An aspartate projects from a loop of the pilus assembly protein PilZ, from Pseudomonadota, placing a negative charge beside a patch of hydrophobic strand residues. This surface was the site for a series of nanobody variants. All effects on binding were estimated from modelled structures, and none was tested by experiment.

Target sequence: MTIENENTSTSAQPDKRSEHRTPMKCKLKVSHPSIGDQIVTTRDISDGGVFLLTENIPMPPVGTVVQGQVQGMGETAPVLKMKIVRMEPAGIGLKFIS

Starting nanobody: AVQLQASGGGFVQPGGSLRLSCAASGFTFSFFNMGWFRQAPGKEREFVSAITAVKGRPYYADSVKGRFTISRDNSKNTVYLQMNSLRAEDTATYYCAAAFYGSIRLVRPEYYAYWGQGTQVTVSS

Residues are numbered sequentially along each chain, without an antibody numbering scheme. In the starting model, the binder's CDR2 loop lay against that aspartate, Asp47, while CDR3 covered target residues including Ile45, Val70 and Phe96. CDR1 touched target Met24 and Met73, and the framework met the target's N-terminus.

## Candidate 1: Val54Thr

The first swap, Val54Thr, replaced a CDR2 valine that rested on target Ile45, Ser46 and Asp47 and made a backbone hydrogen bond to Asp47. Predicted affinity decreased, and the starting design remained the running best. The variant could not be placed reliably. Threonine is nearly the shape of valine, so its hydroxyl may have been unwelcome near Ile45.

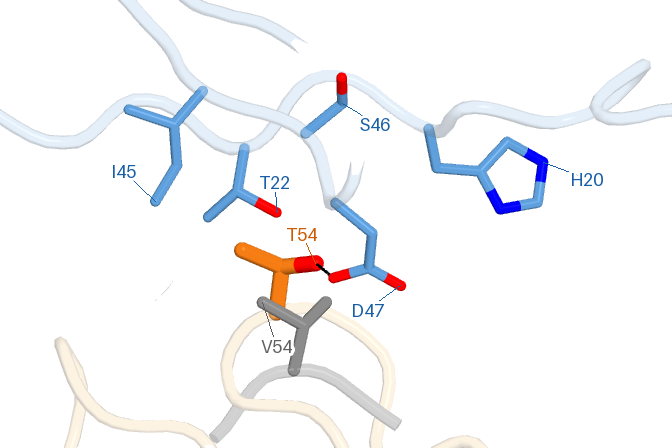
Val54Thr is shown with the old side chain in gray, the new one in orange and target residues, including Ile45, Ser46 and Asp47, in blue. Each close-up shows one of several predicted models, with close polar atoms joined by dashes; the text follows the consensus of the predictions, so the two can differ.

## Candidate 2: Tyr101Phe

Tyr101Phe removed the hydroxyl from a CDR3 tyrosine that hydrogen-bonded to the backbone of target Gly49 and touched Met24, Ile45, Ser46, Asp47, Val50 and Phe96. The modelled interaction got much stronger, making this the running best. The binder shifted, and Phe101 settled against target Ile45, Val70 and Phe96. With no hydroxyl needing a polar partner, the ring was probably free to occupy a more hydrophobic position.

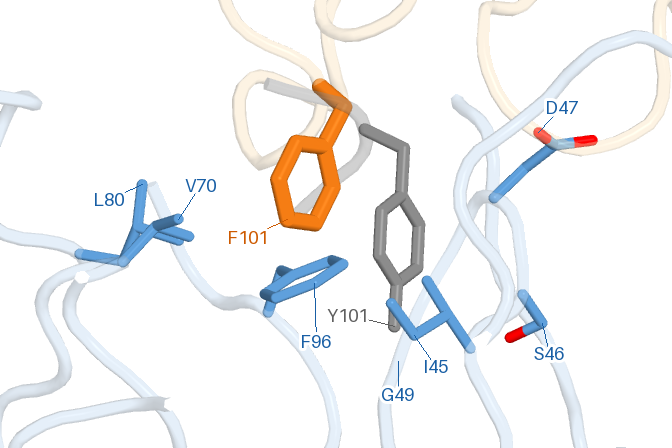
Tyr101Phe is shown among target residues including Ile45, Gly49, Val70 and Phe96.

## Candidate 3: Phe101Val and Gly102Met

Phe101Val shrank the side chain lying on target Ile45, Val70 and Phe96, while Gly102Met enlarged a neighbor that only grazed Leu80, Phe96 and Ser98. The pair was far inferior by the score and was dropped. No dependable pose emerged. Loss of the ring, crowding by methionine or loss of glycine's flexibility could each have contributed.

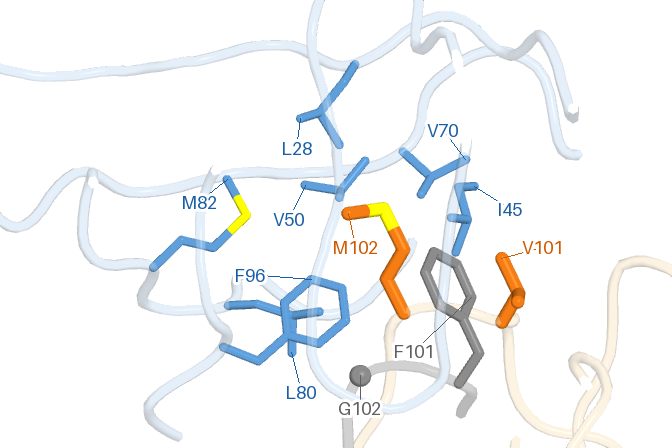
Phe101Val and Gly102Met appear with target residues including Ile45, Val70, Leu80 and Phe96.

## Candidate 4: Ser30Ala and Thr52Asn

Ser30Ala altered a CDR1 residue with no lasting target contact, and Thr52Asn replaced a CDR2 threonine hydrogen-bonded to target Asp47. Together they were computed to be unfavorable. In a shifted pose, Ala30 stayed clear of the target, binder Phe31 reached target Cys26, and Asn52 touched Asp47 without the hydrogen bond. That missing bond was a plausible cause, although this candidate did not separate the swaps.

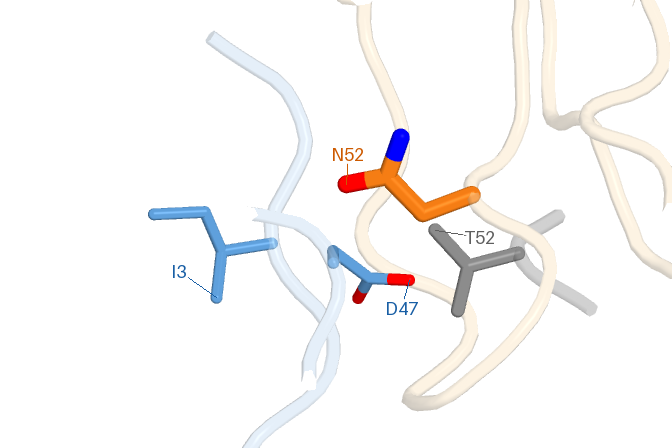
Thr52Asn is shown beside target Ile3 and Asp47.

## Candidate 5: Phe101Leu

Phe101Leu put a branched aliphatic side chain where the ring met target Ile45, Val70 and Phe96. The modelled interaction got weaker. Leucine kept Ile45 and Phe96 but lost Val70 as the pose moved, while binder Ala53 gained a backbone hydrogen bond to target Asp47. Hydrophobicity alone seemed insufficient, and spanning this patch probably required the ring's breadth.

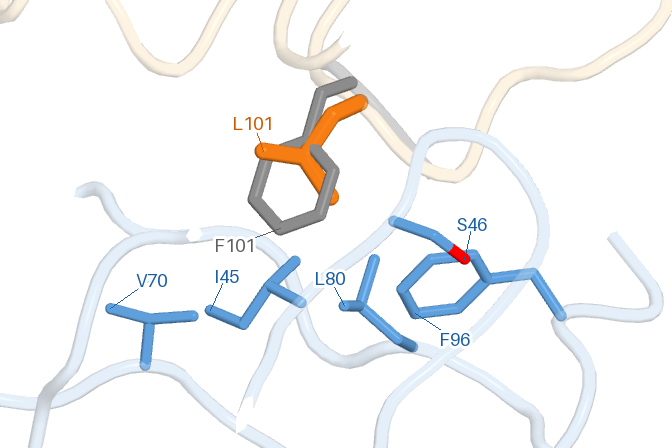
Phe101Leu is shown with target residues including Ile45, Val70 and Phe96.

## Candidate 6: Thr28Asn

In CDR1, Thr28Asn changed a residue that only brushed target Met73 and Glu75. Predicted affinity decreased. Asn28 made no persistent contact, and the binder moved: its Lys55 reached target His20 and its Phe101 reached Cys26 and Val50, but its Phe100 left Leu80. The local contacts did not explain the result, which may have reflected this wider rearrangement.

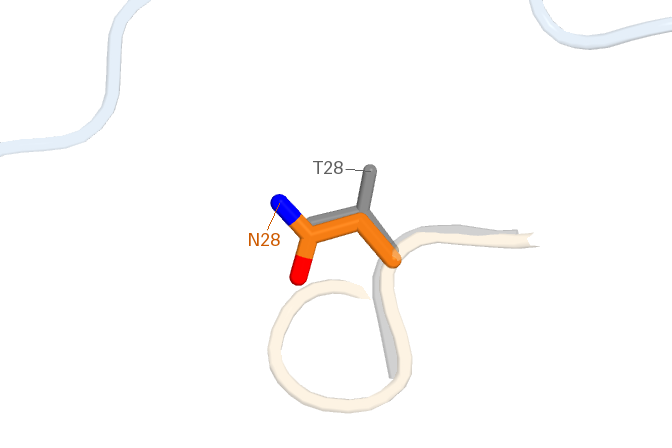
Thr28Asn is shown with the old binder laid onto the new pose and no target residue near enough to draw.

## Candidate 7: Arg57Tyr

Arg57Tyr exchanged a CDR2 arginine at the fringe of target Asp47 for a neutral aromatic residue. This candidate was inferior by the score. Tyr57 found no stable partner. As the pose shifted, binder Phe47 and Val107 met target Ile3, while binder Phe100 again lost Leu80. Arginine may have supplied an attraction to the aspartate, since opposite charges can interact without close packing.

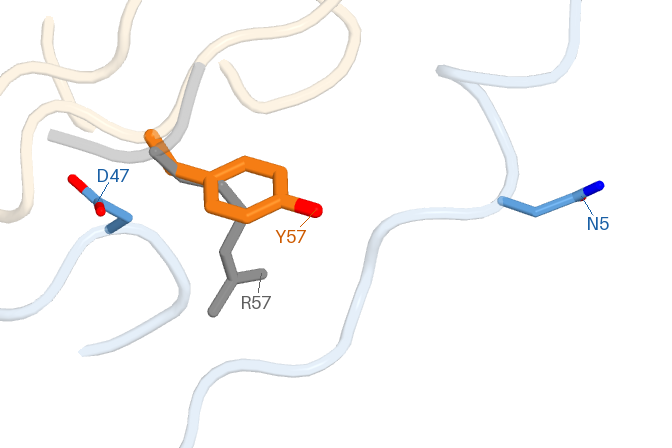
Arg57Tyr appears near target Asn5 and Asp47.

## Candidate 8: Lys55Ser and Val107Asn

Lys55Ser shortened a CDR2 lysine that lay against target Asp47 and bonded to it through the backbone, and Val107Asn changed a CDR3 valine without a regular partner. Predicted affinity increased, and both swaps entered the running best. Ser55 kept the backbone hydrogen bond and added one from its side chain to Asp47, although binder Val54 lost its own. Asn107 touched target Met1 and hydrogen-bonded to its backbone. A short hydroxyl side chain suits a carboxylate, but either swap could have produced the gain.

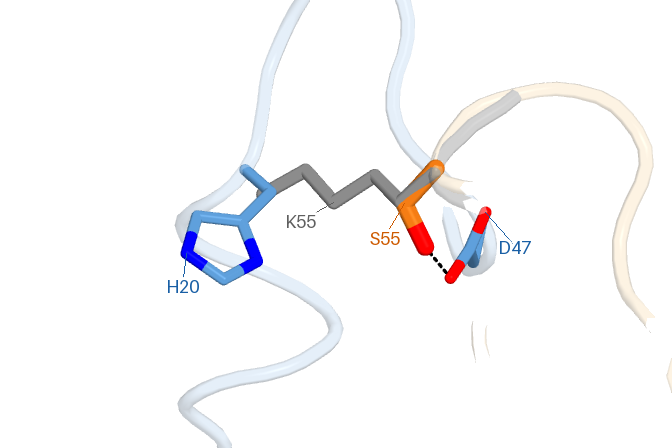
Lys55Ser is shown by target His20 and Asp47, with the old binder laid onto the new pose.

## Candidate 9: Asn107Trp

Asn107Trp placed a bulky ring at the position bonded to target Met1. Predicted affinity was essentially unchanged, and the running best kept asparagine. Trp107 had no sustained contact, while binder Phe47 and Tyr59 lost target Met1 and Ile3, respectively. These contacts apparently mattered little, which suggested, without proving, that Ser55 had contributed more to the preceding gain.

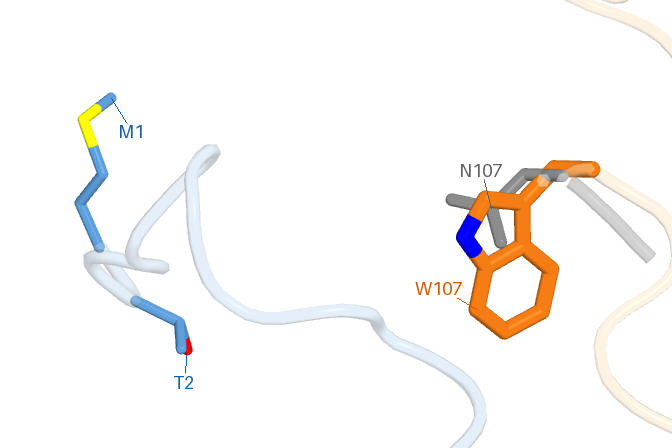
Asn107Trp is shown with target Met1 and Thr2.

## Candidate 10: Phe100Tyr

Phe100Tyr added a hydroxyl to the CDR3 ring nestled among target Val70, Met73, Pro78 and Leu80. The swap was computed to be unfavorable. Tyr100 kept all of these except Leu80. Elsewhere, binder Val54 parted from target Asp47, and binder Ile104 lost its backbone hydrogen bond with Ser98. The nonpolar surroundings probably offered the hydroxyl nothing to replace the water it gave up.

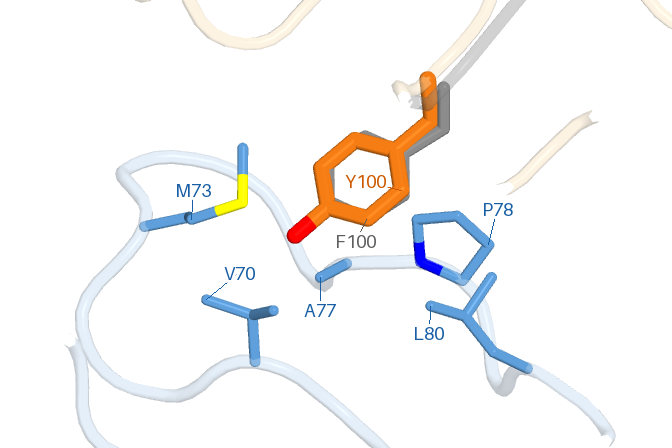
Phe100Tyr appears among target Val70, Met73, Ala77, Pro78 and Leu80.

## Candidate 11: Ile104Pro

Ile104Pro replaced a CDR3 isoleucine that pressed against target Ile3, Phe96 and Ile97 and shared backbone hydrogen bonds with Ile3 and Ser98. The modelled interaction got weaker. Pro104 touched only Ser98, and binder Phe47 lost target Met1. Proline lacks an amide hydrogen and restricts the backbone, which likely disrupted the pairing along with the packing.

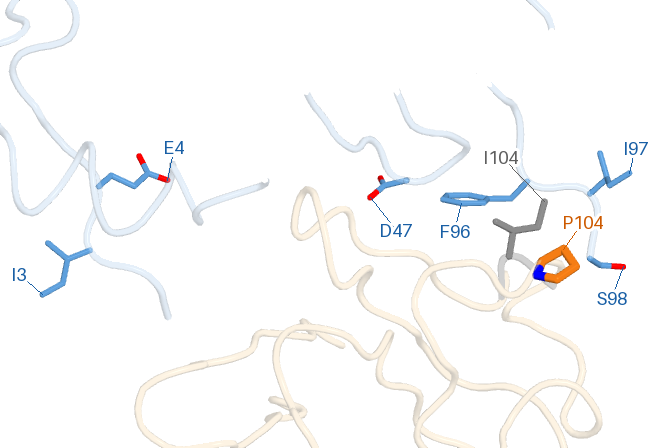
Ile104Pro is shown with target residues including Ile3, Phe96, Ile97 and Ser98.

## Candidate 12: Thr52Asn

Thr52Asn was now made alone, at a threonine that touched target Ile3 and hydrogen-bonded to Asp47. Predicted affinity decreased sharply. Asn52 still touched Asp47 but lost both the bond and Ile3, and the shifted binder also gave up contacts with target Met1 and Ser98. Although asparagine can donate hydrogen bonds, it apparently could not reproduce the geometry of threonine's hydroxyl and methyl groups.

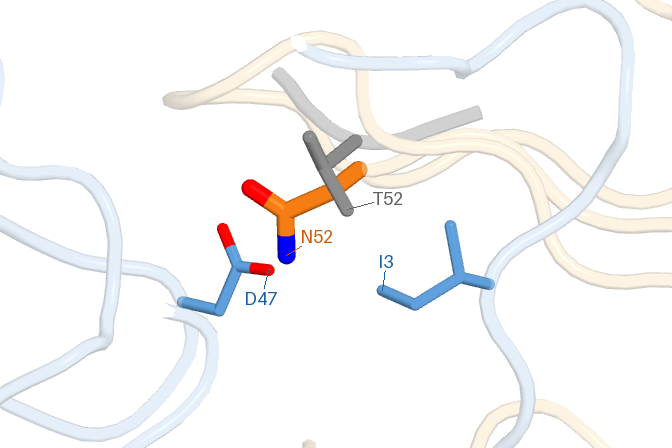
Thr52Asn appears with target Ile3 and Asp47.

## Candidate 13: Ile104Tyr and Arg105Gln

Ile104Tyr enlarged the residue seated on target Ile3, Phe96 and Ile97, and Arg105Gln neutralized a neighbor that skimmed both ends of the target chain. By the score, the result was far inferior. Tyr104 lost the backbone bonds and touched only target Ser98, which Gln105 scarcely reached. The displaced binder gained contacts around target His20, Met24 and Asp47 but shed others at Met1, Ile3 and Leu80. As with proline, losing isoleucine's fit was a likely cause, though the lost charge may also have mattered.

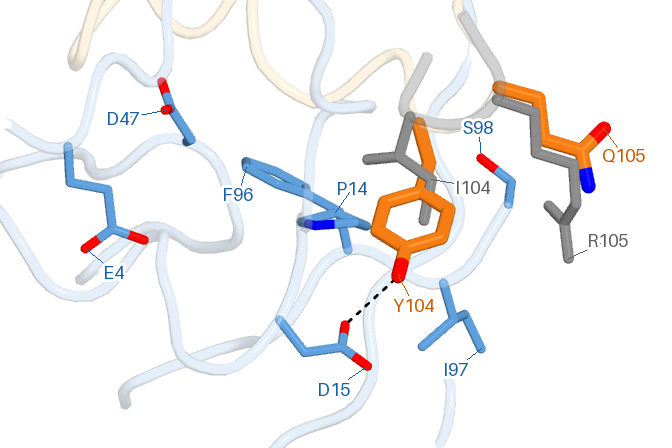
Ile104Tyr and Arg105Gln are shown with target residues including Glu4, Phe96, Ile97 and Ser98.

## Candidate 14: Phe31Leu

Phe31Leu trimmed a CDR1 side chain that bridged target Met24 and Met73. It was computed to be unfavorable. Leu31 reached only Met24, and among several changes elsewhere, binder Phe100 lost target Leu80. Aromatic rings pack well against methionine, and leucine was probably too small to engage both.

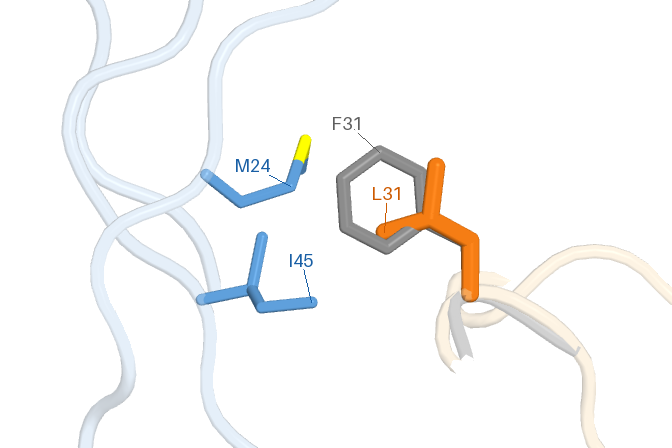
Phe31Leu is shown near target Met24 and Ile45, with the old binder laid onto the new pose.

## Candidate 15: Ala113Asp

Ala113Asp introduced a charge at a CDR3 position that had no consistent target contact. This candidate was superior by the score and became the running best. Asp113 rested against target Pro78, and binder Phe101 now reached target Leu80. No salt bridge appeared, so the benefit may have come from added packing or a better-seated loop.

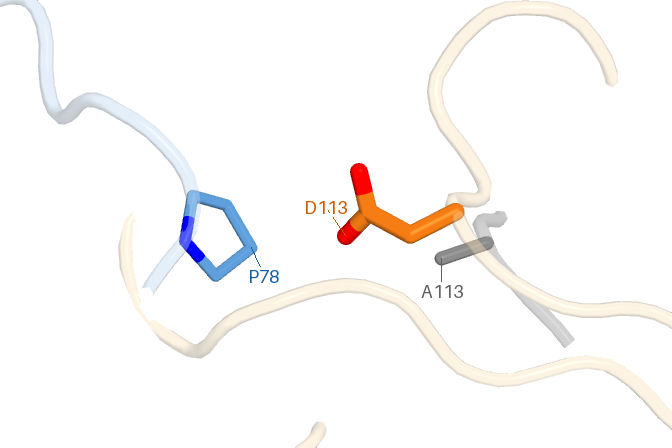
Ala113Asp appears beside target Pro78.

## Candidate 16: Val54Ile and Asp113His

Val54Ile lengthened the side chain on target Ile45, Ser46 and Asp47, while Asp113His replaced the aspartate on target Pro78. The modelled interaction stayed about as strong, and neither swap was kept. Ile54 retained Ile45 and Ser46, and His113 still met Pro78. Contact at position 113 may therefore have mattered more than charge, unless the swaps had opposing effects.

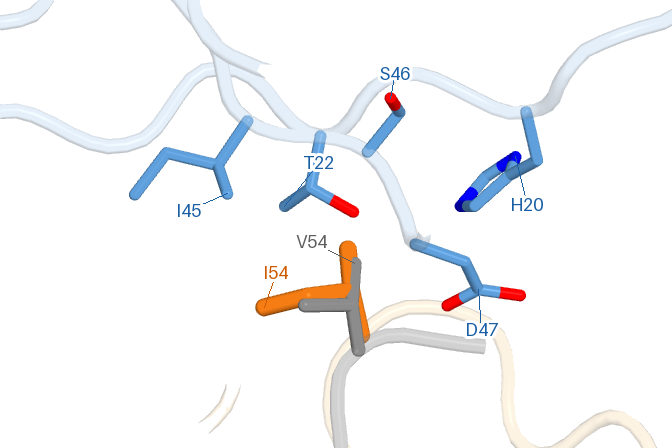
Val54Ile is shown with target residues including Ile45, Ser46 and Asp47.

## The final design and the site's preferences

Candidate 15 was the best overall. It carried Lys55Ser, Tyr101Phe, Val107Asn and Ala113Asp, was far superior to the start by the score, and had a confidently predicted interface.

Final nanobody: AVQLQASGGGFVQPGGSLRLSCAASGFTFSFFNMGWFRQAPGKEREFVSAITAVSGRPYYADSVKGRFTISRDNSKNTVYLQMNSLRAEDTATYYCAAAFFGSIRLNRPEYYDYWGQGTQVTVSS

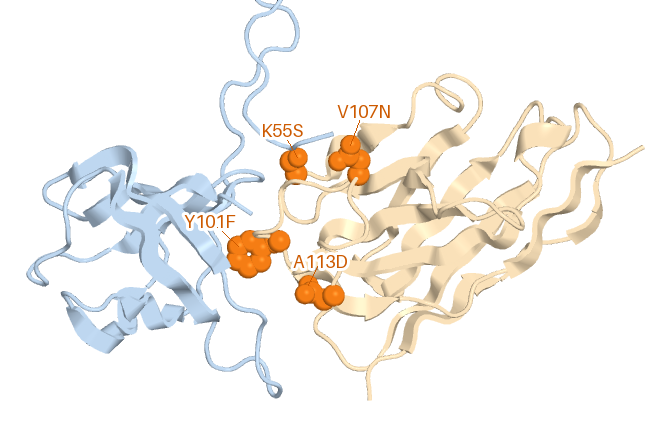
The final complex is shown with the target in pale blue, the binder in pale orange and side chains that differ from the start as orange spheres.

The predictions favored phenylalanine at binder positions 100 and 101, covering the hydrophobic surface formed by target Ile45, Val70, Leu80 and Phe96, and at position 31, against target Met24 and Met73. Around target Asp47, they favored compact hydroxyl donors, clearly at binder Thr52 and probably at Ser55, with a nonpolar branched residue at 54 and arginine over tyrosine at 57. Binder Ile104 combined hydrophobic packing with backbone pairing where the target's two ends came together. Position 107 was tolerant, and 113 appeared to benefit from a side chain long enough to reach target Pro78.

The models argued against adding a hydroxyl at 54, 100 or 101, shrinking the rings at 31 or 101, and placing asparagine at 28 or 52. At 104, they disfavored proline and probably a bulky aromatic residue as well.